# Design review: a nanobody against a PRC-barrel domain-containing protein from Evansella

The target is a PRC-barrel domain-containing protein from Evansella; the sequence shown may be one domain of it.

Target sequence: MRTFEKVRGAPVFFANNENQAGYIADIVFSFKEAKIAGYWVHTKRWWSKKRFLSLNRAVHEPGGAISAESEAFLERAPKECSRFSDGKKRILGTLLLNEAGSVIGLVEDVYYLPETGMIVGYELTEGLFADFQKGIKVIKPKIPVEIKGRTFIVRTDL

Starting nanobody, the first working design: QVQLVESGGGLAKPGGSLRLSCVATGTINDNIIMGWYRQAPGKDRELVAEIDGAGRAKYADSVKGRFTISRDDAKNAVYLQMSDLKSEDTAVYYCNIREYYREGRKLKSKDYWGQGTRVTVSS

This is the structural model for those sequences.
Amino acid sequence: MRTFEKVRGAPVFFANNENQAGYIADIVFSFKEAKIAGYWVHTKRWWSKKRFLSLNRAVHEPGGAISAESEAFLERAPKECSRFSDGKKRILGTLLLNEAGSVIGLVEDVYYLPETGMIVGYELTEGLFADFQKGIKVIKPKIPVEIKGRTFIVRTDL
Amino acid sequence: QVQLVESGGGLAKPGGSLRLSCVATGTINDNIIMGWYRQAPGKDRELVAEIDGAGRAKYADSVKGRFTISRDDAKNAVYLQMSDLKSEDTAVYYCNIREYYREGRKLKSKDYWGQGTRVTVSS
């Protein structure tokens, strides 16, 4: 299980180079599947538009580094995806509502499974009950959130 | 500096229809709930309808089935289609936008209000 906060800045290595080639700048969210699609990678090739590493081509090393077979696996940004923390369609700070239309909070982080990209939890801003609960509010939806426009809807059945 | 401009109010007969419009100018983030409130003479301001970013609407019981709220995010606009008007619907109608934002790790909100558009329903 990973979060954006913990994976941010993770070193990136390619198979033909023992030196660090770059780092994880962001995670990439798929609106179509409500899953993490992969990583946004920063390398010394600052001029390249190919920054996306698909999750299925990323190897999650035990020490927290990310490796891939080749820098050639870096692609352009995928369709119907956005970076989590940056850009107009960013997920960070997105409003999250329940089925009844009540505001739950703004997204601060996500908990995801690196093997599948499945999101198992959303970390939210402190809400109305922050003084009573103290600490980080985490919502663990049993089914994927519904995304309509820029709004996330959580079904917290049962 | 955000300004909300309402239009579409006026005089209607019982059973008639009006469509209220509200357009926001200025810079607002995307985390907004838009709504209409009304205030009749001598009464407190009350919620009429609101609509979230997913297009889901809530209505006061007194207007369910007669009024329809909608929004156009490209124009920063919210609309209230009022049908089967009754004398009890006579009020000044106010557009509202509630903007949600973070301050550190805390959820905050700010309300923006229009100056109101008068609706009068009389025989």

Every structure and outcome below is a structure prediction model's view of the interface, not a laboratory measurement. Residues are numbered sequentially along each chain as shown.

## Tyr100 to Ser with Leu107 to Lys

Both changes fell in the binder's third loop, CDR3. Tyr100 packed against Leu95 and Val103 of the target. Leu107 packed on the target's Leu106 and paired backbone to backbone with its Glu126. The candidate took a large predicted loss, and the working design stayed as it was. The model no longer placed the binder with confidence, so no new contacts can be read. A likely reason is that Lys107 brought a charge to a spot where leucine had met leucine, though the two changes were not separated.

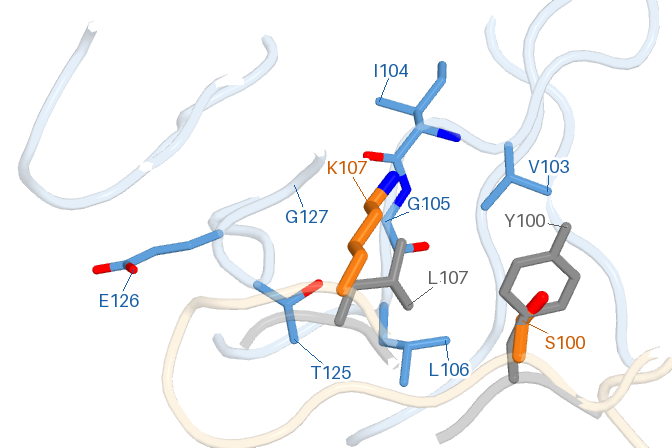
Close-up of Tyr100 to Ser and Leu107 to Lys near target residues Val103, Leu106 and Glu126, with the old side chains in gray, the new ones in orange and the target's residues in blue; the variant is laid onto the earlier design's pose. Here and below, any dashes link polar atoms that lie close in one sampled model; the description keeps to bonds found in a majority of the models.

## Asp30 to Asn with Tyr100 to Thr

Asp30, in the first loop (CDR1), packed on the target's Arg150 and formed a salt bridge with it. Tyr100 again supplied the aromatic contact with Leu95 and Val103. Computed binding went down sharply, and neither change was kept. With the binding pose uncertain, the replacements' contacts are unknown. Asparagine is neutral and cannot form a salt bridge with Arg150, which may have contributed; the share due to Thr100 is unknown.

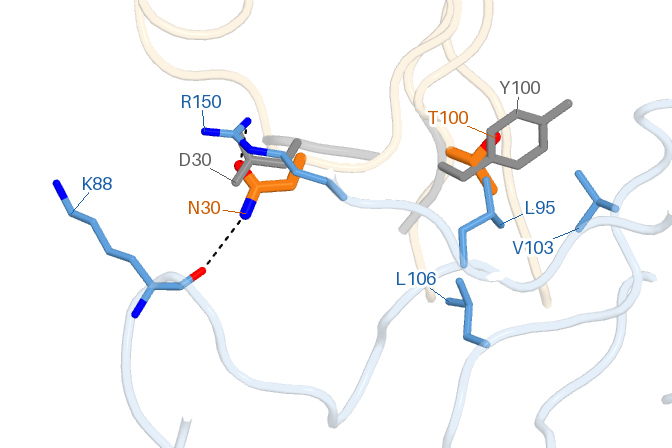
Close-up of Asp30 to Asn and Tyr100 to Thr, with target residues including Leu95, Val103 and Arg150.

## Gly53 to Arg with Tyr100 to Arg

Gly53 sits in the second loop (CDR2), where it made only light contact with the target's Lys148 and Thr151. Tyr100 still lay against Leu95 and Val103. This candidate also suffered a large predicted loss, leaving the working design unchanged. The model offered no dependable placement for either arginine. At position 100, a charged side chain probably suited the hydrophobic Leu95 and Val103 less well than an aromatic ring, but Arg53 may have done harm too.

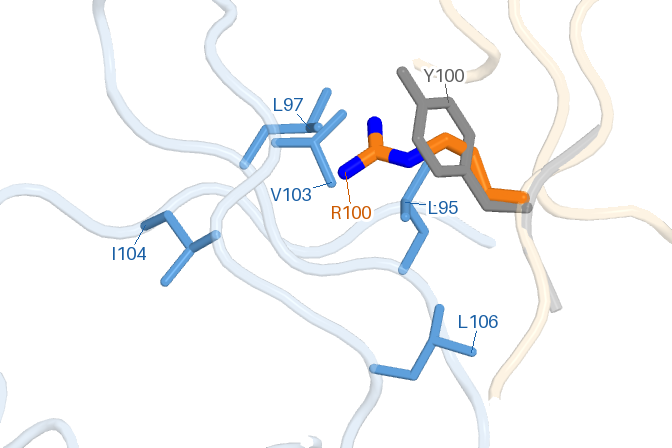
Close-up of Tyr100 to Arg, laid onto the earlier design's pose, with target residues including Leu95, Leu97 and Val103.

## Asp52 to Asn with Lys106 to Arg

Asp52, in CDR2, packed on the target's Leu97. Lys106, in CDR3, lightly touched Thr125 and Glu126. Computed binding went down, a plain loss rather than a collapse, and the working design stood. Asn52 still packed on Leu97, while Arg106 kept only a slight contact with Glu126. Elsewhere, the binder's Arg56 gained a salt bridge with the target's Glu146 but lost its hydrogen bond to the backbone of Asn98. That lost bond may account for part of the decline; the contacts do not settle which change caused it.

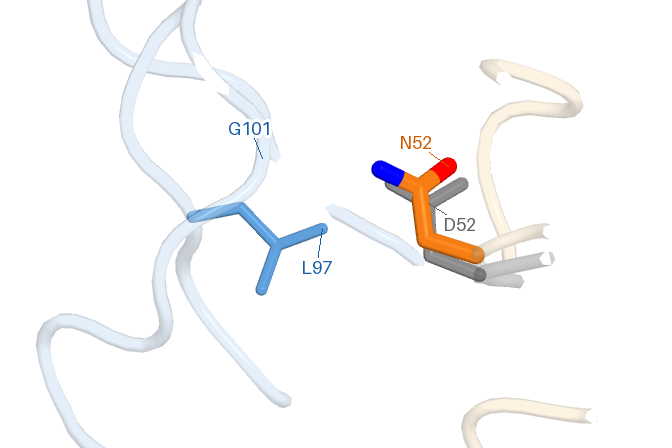
Close-up of Asp52 to Asn with target residues Leu97 and Gly101.

## Lys106 to Arg with Lys110 to Arg

Lys106 was changed to arginine again, this time alongside Lys110, a CDR3 residue with no steady contact with the target. Computed binding was essentially level, so the changes were not carried forward. Arg106 now packed on the target's Glu126, and Arg110 remained without a steady partner. Both swaps preserved positive charge, which probably explains why so little moved.

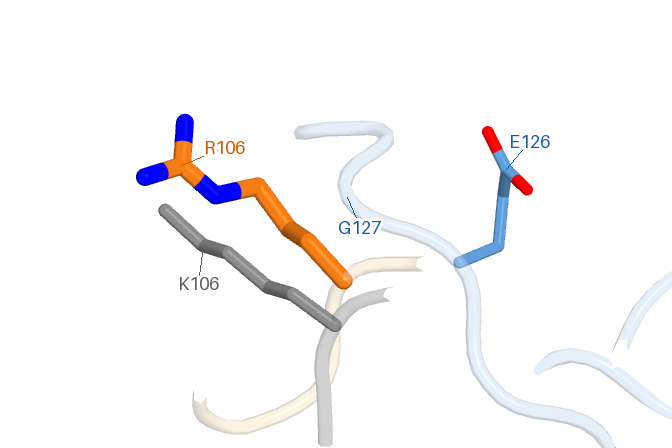
Close-up of Lys106 to Arg with target residues Glu126 and Gly127.

## Tyr100 to Phe with Arg105 to Tyr

Phenylalanine keeps tyrosine's ring and drops only its hydroxyl, so the change at Tyr100, which packed on Leu95 and Val103, was a mild one. Arg105, also in CDR3, was replaced more drastically: it had formed a salt bridge with the target's Glu123 and a backbone pairing with Glu126. The result was a large predicted loss, and the working design was retained. The new contacts could not be resolved. Tyrosine lacks the positive charge that arginine had offered Glu123, a plausible cause, but the pairing leaves the effect of Phe100 open.

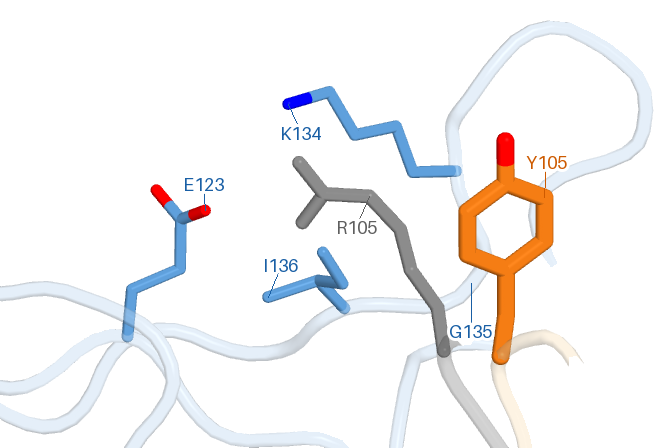
Close-up of Arg105 to Tyr, with target residues including Glu123 and Lys134.

## Tyr101 to Asp with Leu107 to Tyr

Tyr101, next to Tyr100 in CDR3, only brushed the target's Leu106. Leu107 packed on that same leucine and held its backbone pairing with Glu126. Computed binding fell steeply, and both changes were dropped. No trustworthy arrangement emerged for the new side chains. A negatively charged aspartate is a poor match for a hydrophobic leucine, which may be part of the answer; the bulkier, more polar Tyr107 could equally have mattered.

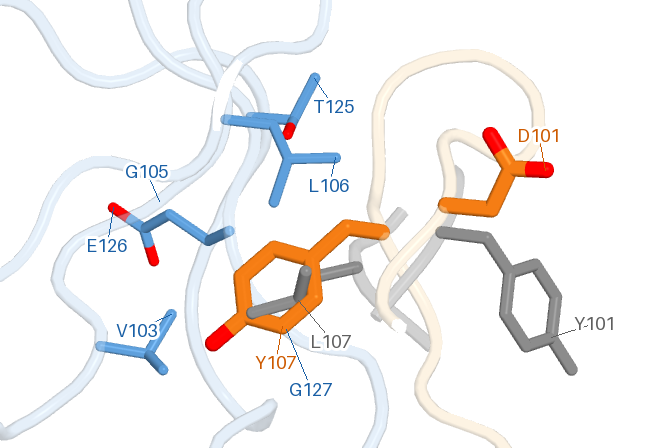
Close-up of Tyr101 to Asp and Leu107 to Tyr, with target residues including Leu106, Thr125 and Glu126.

## Arg102 to Ser with Lys106 to Arg

Arg102, in CDR3, formed a salt bridge with Glu108 on one of the target's strands. Lys106 had its usual light contact with Thr125 and Glu126. Here the model saw a plain predicted gain, and this candidate became the working design, carrying both Ser102 and Arg106 forward. Ser102 made a hydrogen bond to Glu108 in place of the salt bridge, and Arg106 touched the same two residues as lightly as lysine had. Serine's smaller size may have suited this spot while still giving Glu108 a polar partner, but the contacts alone do not explain why giving up a salt bridge helped.

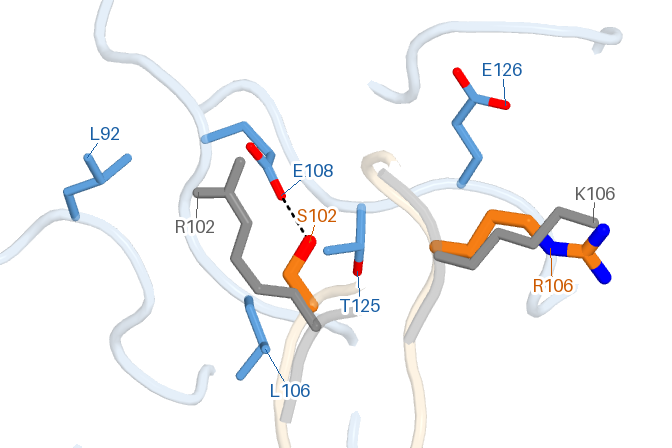
Close-up of Arg102 to Ser and Lys106 to Arg, with target residues including Glu108, Thr125 and Glu126.

## Ser102 to Ile with Arg106 to Lys

This candidate altered both newly adopted residues. Ser102 held its hydrogen bond to the target's Glu108, and Arg106 lightly touched Thr125 and Glu126. A large predicted loss followed, so Ser102 and Arg106 stayed. The model could not settle on a pose from which to read new contacts. Isoleucine's hydrocarbon side chain cannot hydrogen-bond to Glu108, a likely handicap, although the return to Lys106 came with it.

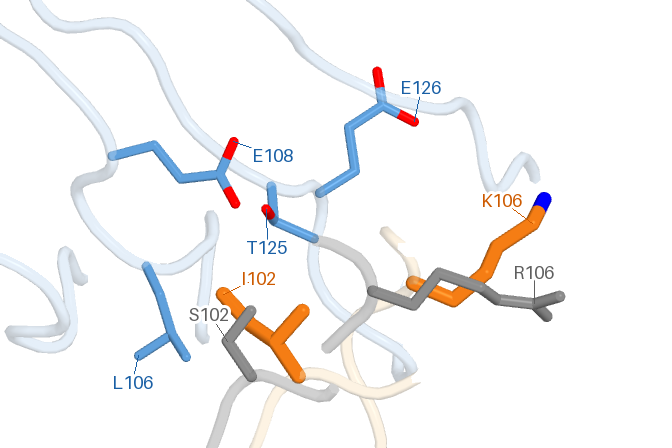
Close-up of Ser102 to Ile and Arg106 to Lys, with target residues Leu106, Glu108, Thr125 and Glu126.

## Arg105 to Ile with Leu107 to Phe

In the new working design, Arg105 packed on the target's Glu108 while keeping its salt bridge with Glu123 and its backbone pairing with Glu126. Leu107 packed on Leu106 and Leu128. Computed binding dropped a long way, and the working design did not change. The new side chains' positions were too uncertain to interpret. Isoleucine removed a positive charge from beside two glutamates, probably a real cost, but the larger, aromatic Phe107 was introduced at the same time.

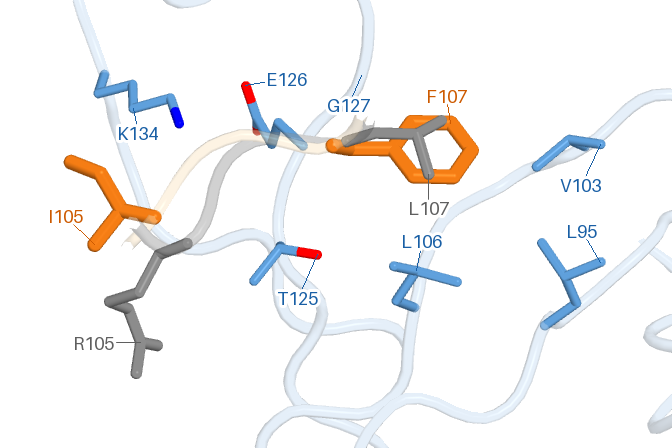
Close-up of Arg105 to Ile and Leu107 to Phe, with target residues including Leu106, Glu126 and Lys134.

## Asn31 to Ile with Gly53 to Ile

Asn31, in CDR1, packed on the target's Leu95, and its side chain hydrogen-bonded to the backbone of Gly93 and Leu95. Gly53, in CDR2, lightly touched the stretch from Lys148 to Thr151. The outcome was another large predicted loss, with neither isoleucine kept. Because the model lost confidence in the pose, there are no new contacts to explain the fall or to show which position was responsible.

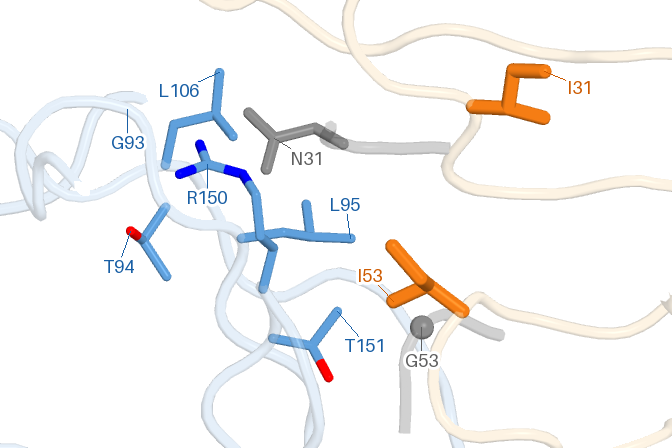
Close-up of Asn31 to Ile and Gly53 to Ile, with target residues including Gly93, Leu95 and Thr151.

## Asn31 to Arg with Ser102 to Ile

Asn31 still had its hydrogen bonds to the backbone of Gly93 and Leu95, and Ser102 its hydrogen bond to Glu108. Computed binding again went down heavily, and the working design remained in place. Neither new side chain could be placed reliably. Ile102 once more put a nonpolar group beside Glu108, which may have hurt, but Arg31 cannot be cleared of blame.

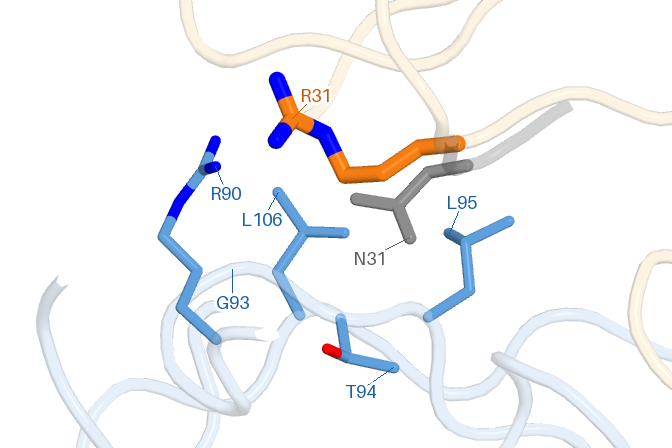
Close-up of Asn31 to Arg, with target residues including Arg90, Gly93 and Leu95.

## Asp30 to Asn with Leu107 to Tyr

Asp30 packed on the target's Arg150 and formed a salt bridge with it, while Leu107 rested on Leu106 and Leu128. The candidate showed a large predicted loss, and both original residues were kept. Its interface was too poorly defined to yield new contacts. Losing the negative charge opposite Arg150 is one reasonable suspect; the tyrosine is another, and this candidate does not separate them.

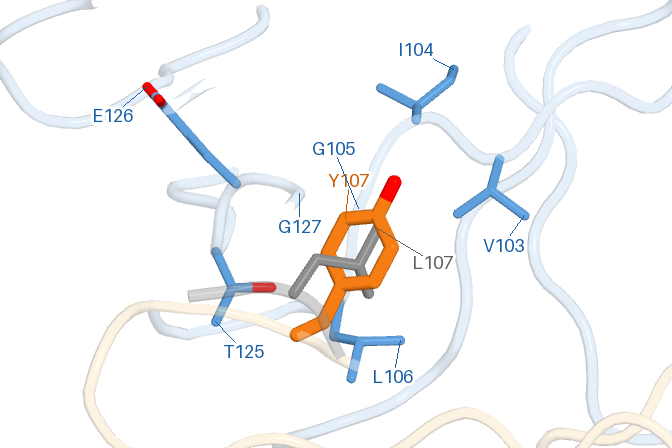
Close-up of Leu107 to Tyr, with target residues including Leu106, Glu126 and Gly127.

## Ala54 to Ser with Leu107 to Ile

Ala54, in CDR2, packed on the target's Lys148, Thr151 and Ile153. Leu107 packed on Leu106 and Leu128. There was a plain predicted loss, so neither change was adopted. Ser54 kept its packing on Lys148 and Thr151 and gained a backbone hydrogen bond to Thr151, but no longer packed on Ile153. Ile107 packed on Gly105, Leu106, Gly127 and Leu128, with a backbone pairing to Glu126. Serine's greater polarity may have suited Ile153 less well; otherwise these contacts look sound and do not explain the decline.

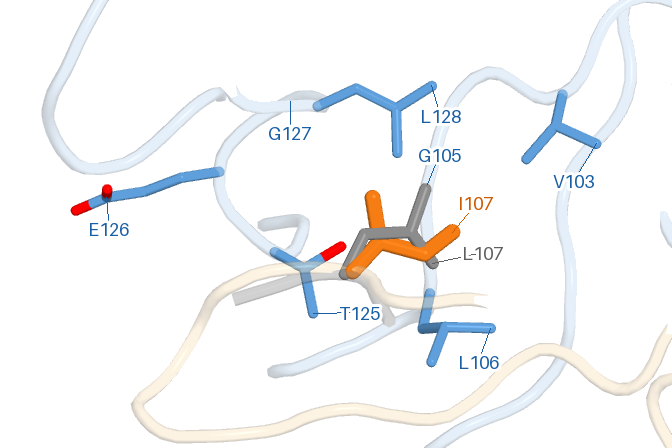
Close-up of Leu107 to Ile, with target residues including Leu106, Glu126 and Leu128.

## Asn31 to Lys with Ser102 to Ala

Asn31 was bonded to the backbone of Gly93 and Leu95 and packed on Leu95. Ser102 was bonded to Glu108. Computed binding went down by a plain margin, and the working design held. Lys31 still packed on Leu95 but sat near the target's Arg90, while Ala102 made only passing contact with Leu106, Glu108 and Thr125. Repulsion between the like charges of Lys31 and Arg90 probably contributed, alongside an unknown share from Ala102.

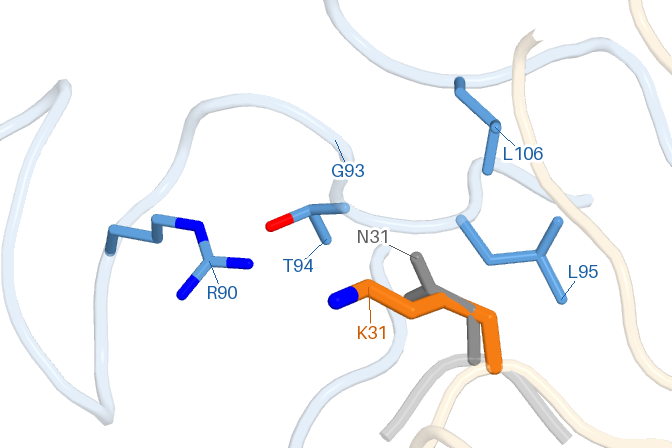
Close-up of Asn31 to Lys, with target residues including Arg90, Gly93 and Leu95.

## Ile28 to Leu with Arg106 to Gly

Ile28, in CDR1, had no steady contact with the target, and Arg106 lightly touched Thr125 and Glu126. A plain predicted loss followed, and both residues were retained. Leu28 was equally remote, and Gly106 still grazed the same two target residues. The visible difference was nearby: Ser102 lost its hydrogen bond to Glu108. That may underlie the loss, though the contacts do not show which change disturbed it.

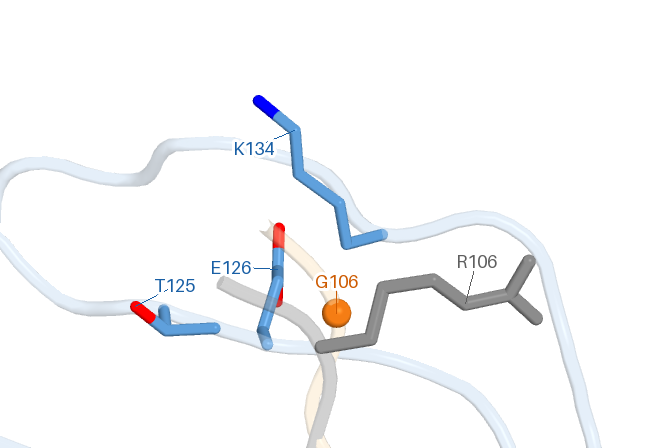
Close-up of Arg106 to Gly with target residues Thr125, Glu126 and Lys134.

## Asn31 to Pro with Ile32 to Thr

Asn31 had its familiar backbone hydrogen bonds and packing on Leu95. Its neighbor Ile32 had no steady contact with the target. Computed binding went up, a plain gain, and both changes entered the working design. Pro31 packed on the target's Leu95 and Arg150, while Thr32 remained without a steady contact. Around them, Asp30 gained a backbone hydrogen bond to Arg150, Ile33 packed on Leu95, and Arg105 added a salt bridge with Glu5; Ala54 no longer packed on Lys148. These added contacts plausibly outweighed the loss of asparagine's hydrogen bonds, but the credit cannot be divided between the two changes.

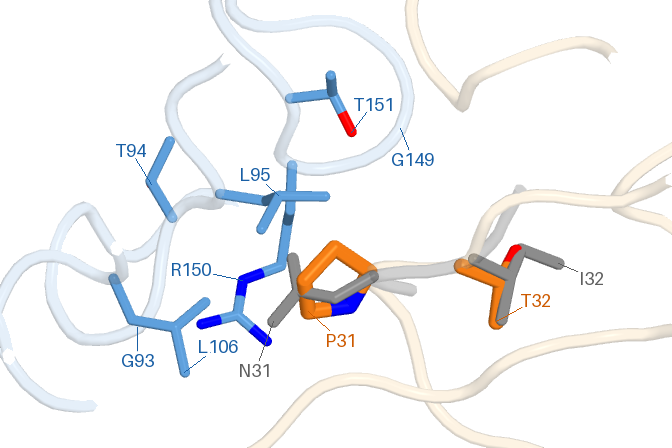
Close-up of Asn31 to Pro and Ile32 to Thr, with target residues including Leu95, Arg150 and Thr151.

## The final design

The overall best was this last working design, with Asn31 to Pro, Ile32 to Thr, Arg102 to Ser and Lys106 to Arg. It showed a large predicted gain over the starting nanobody, with moderate confidence in the modelled interface.

Final nanobody: QVQLVESGGGLAKPGGSLRLSCVATGTINDPTIMGWYRQAPGKDRELVAEIDGAGRAKYADSVKGRFTISRDDAKNAVYLQMSDLKSEDTAVYYCNIREYYSEGRRLKSKDYWGQGTRVTVSS

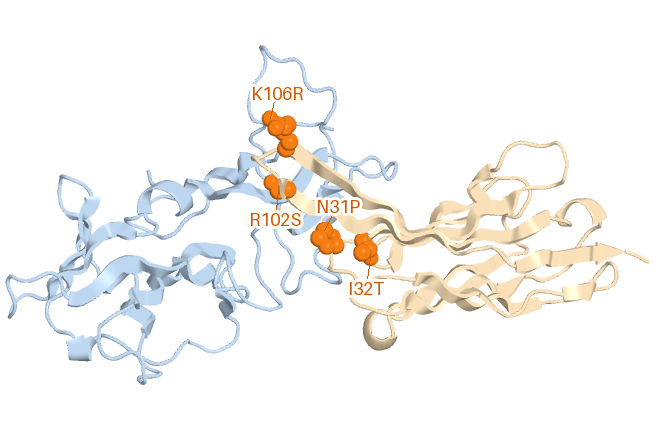
The whole final complex, with the target in pale blue, the binder in pale orange and the side chains that differ from the start as orange spheres.

## What this target wants from a binder

The predictions favor a hydrophobic center with charged and polar contacts around it. Tyr100 lies against the target's Leu95 and Val103. Serine, threonine, arginine and phenylalanine there all came with large predicted losses, always alongside another change, so keeping tyrosine is the safer choice, while the importance of its hydroxyl is unresolved. Leu107 meets Val103 and Leu106. Lysine, tyrosine and phenylalanine accompanied large losses and isoleucine a smaller one, which favors leucine without proving that any one substitute was at fault.

Arg105 faces Glu5, Glu108 and Glu123, and a positive charge is the sensible match; both neutral replacements appeared in candidates that fell sharply. Position 102, beside Glu108, seems to favor a small side chain that can hydrogen-bond. Serine arrived with a gain, while isoleucine and alanine appeared only in losing pairs. Position 106 looks more tolerant of lysine or arginine, with glycine less promising.

In CDR1, proline at 31 with threonine at 32 is the favored combination. Lysine and arginine at 31 are best avoided near the target's Arg90, and isoleucine also fared badly in its pair. Asp30 is worth keeping beside Arg150, since both candidates with asparagine fell far. Its charge may not be the whole story, however: the final interface shows packing and a backbone hydrogen bond there, not a salt bridge.

In CDR2, the predictions favor leaving Gly53, Asp52 and Ala54 alone, though every change there was paired with another. Arg56, never altered directly, reaches the backbone of Asn98 and Glu99 and deserves protection. The most useful next candidates would make these changes one at a time.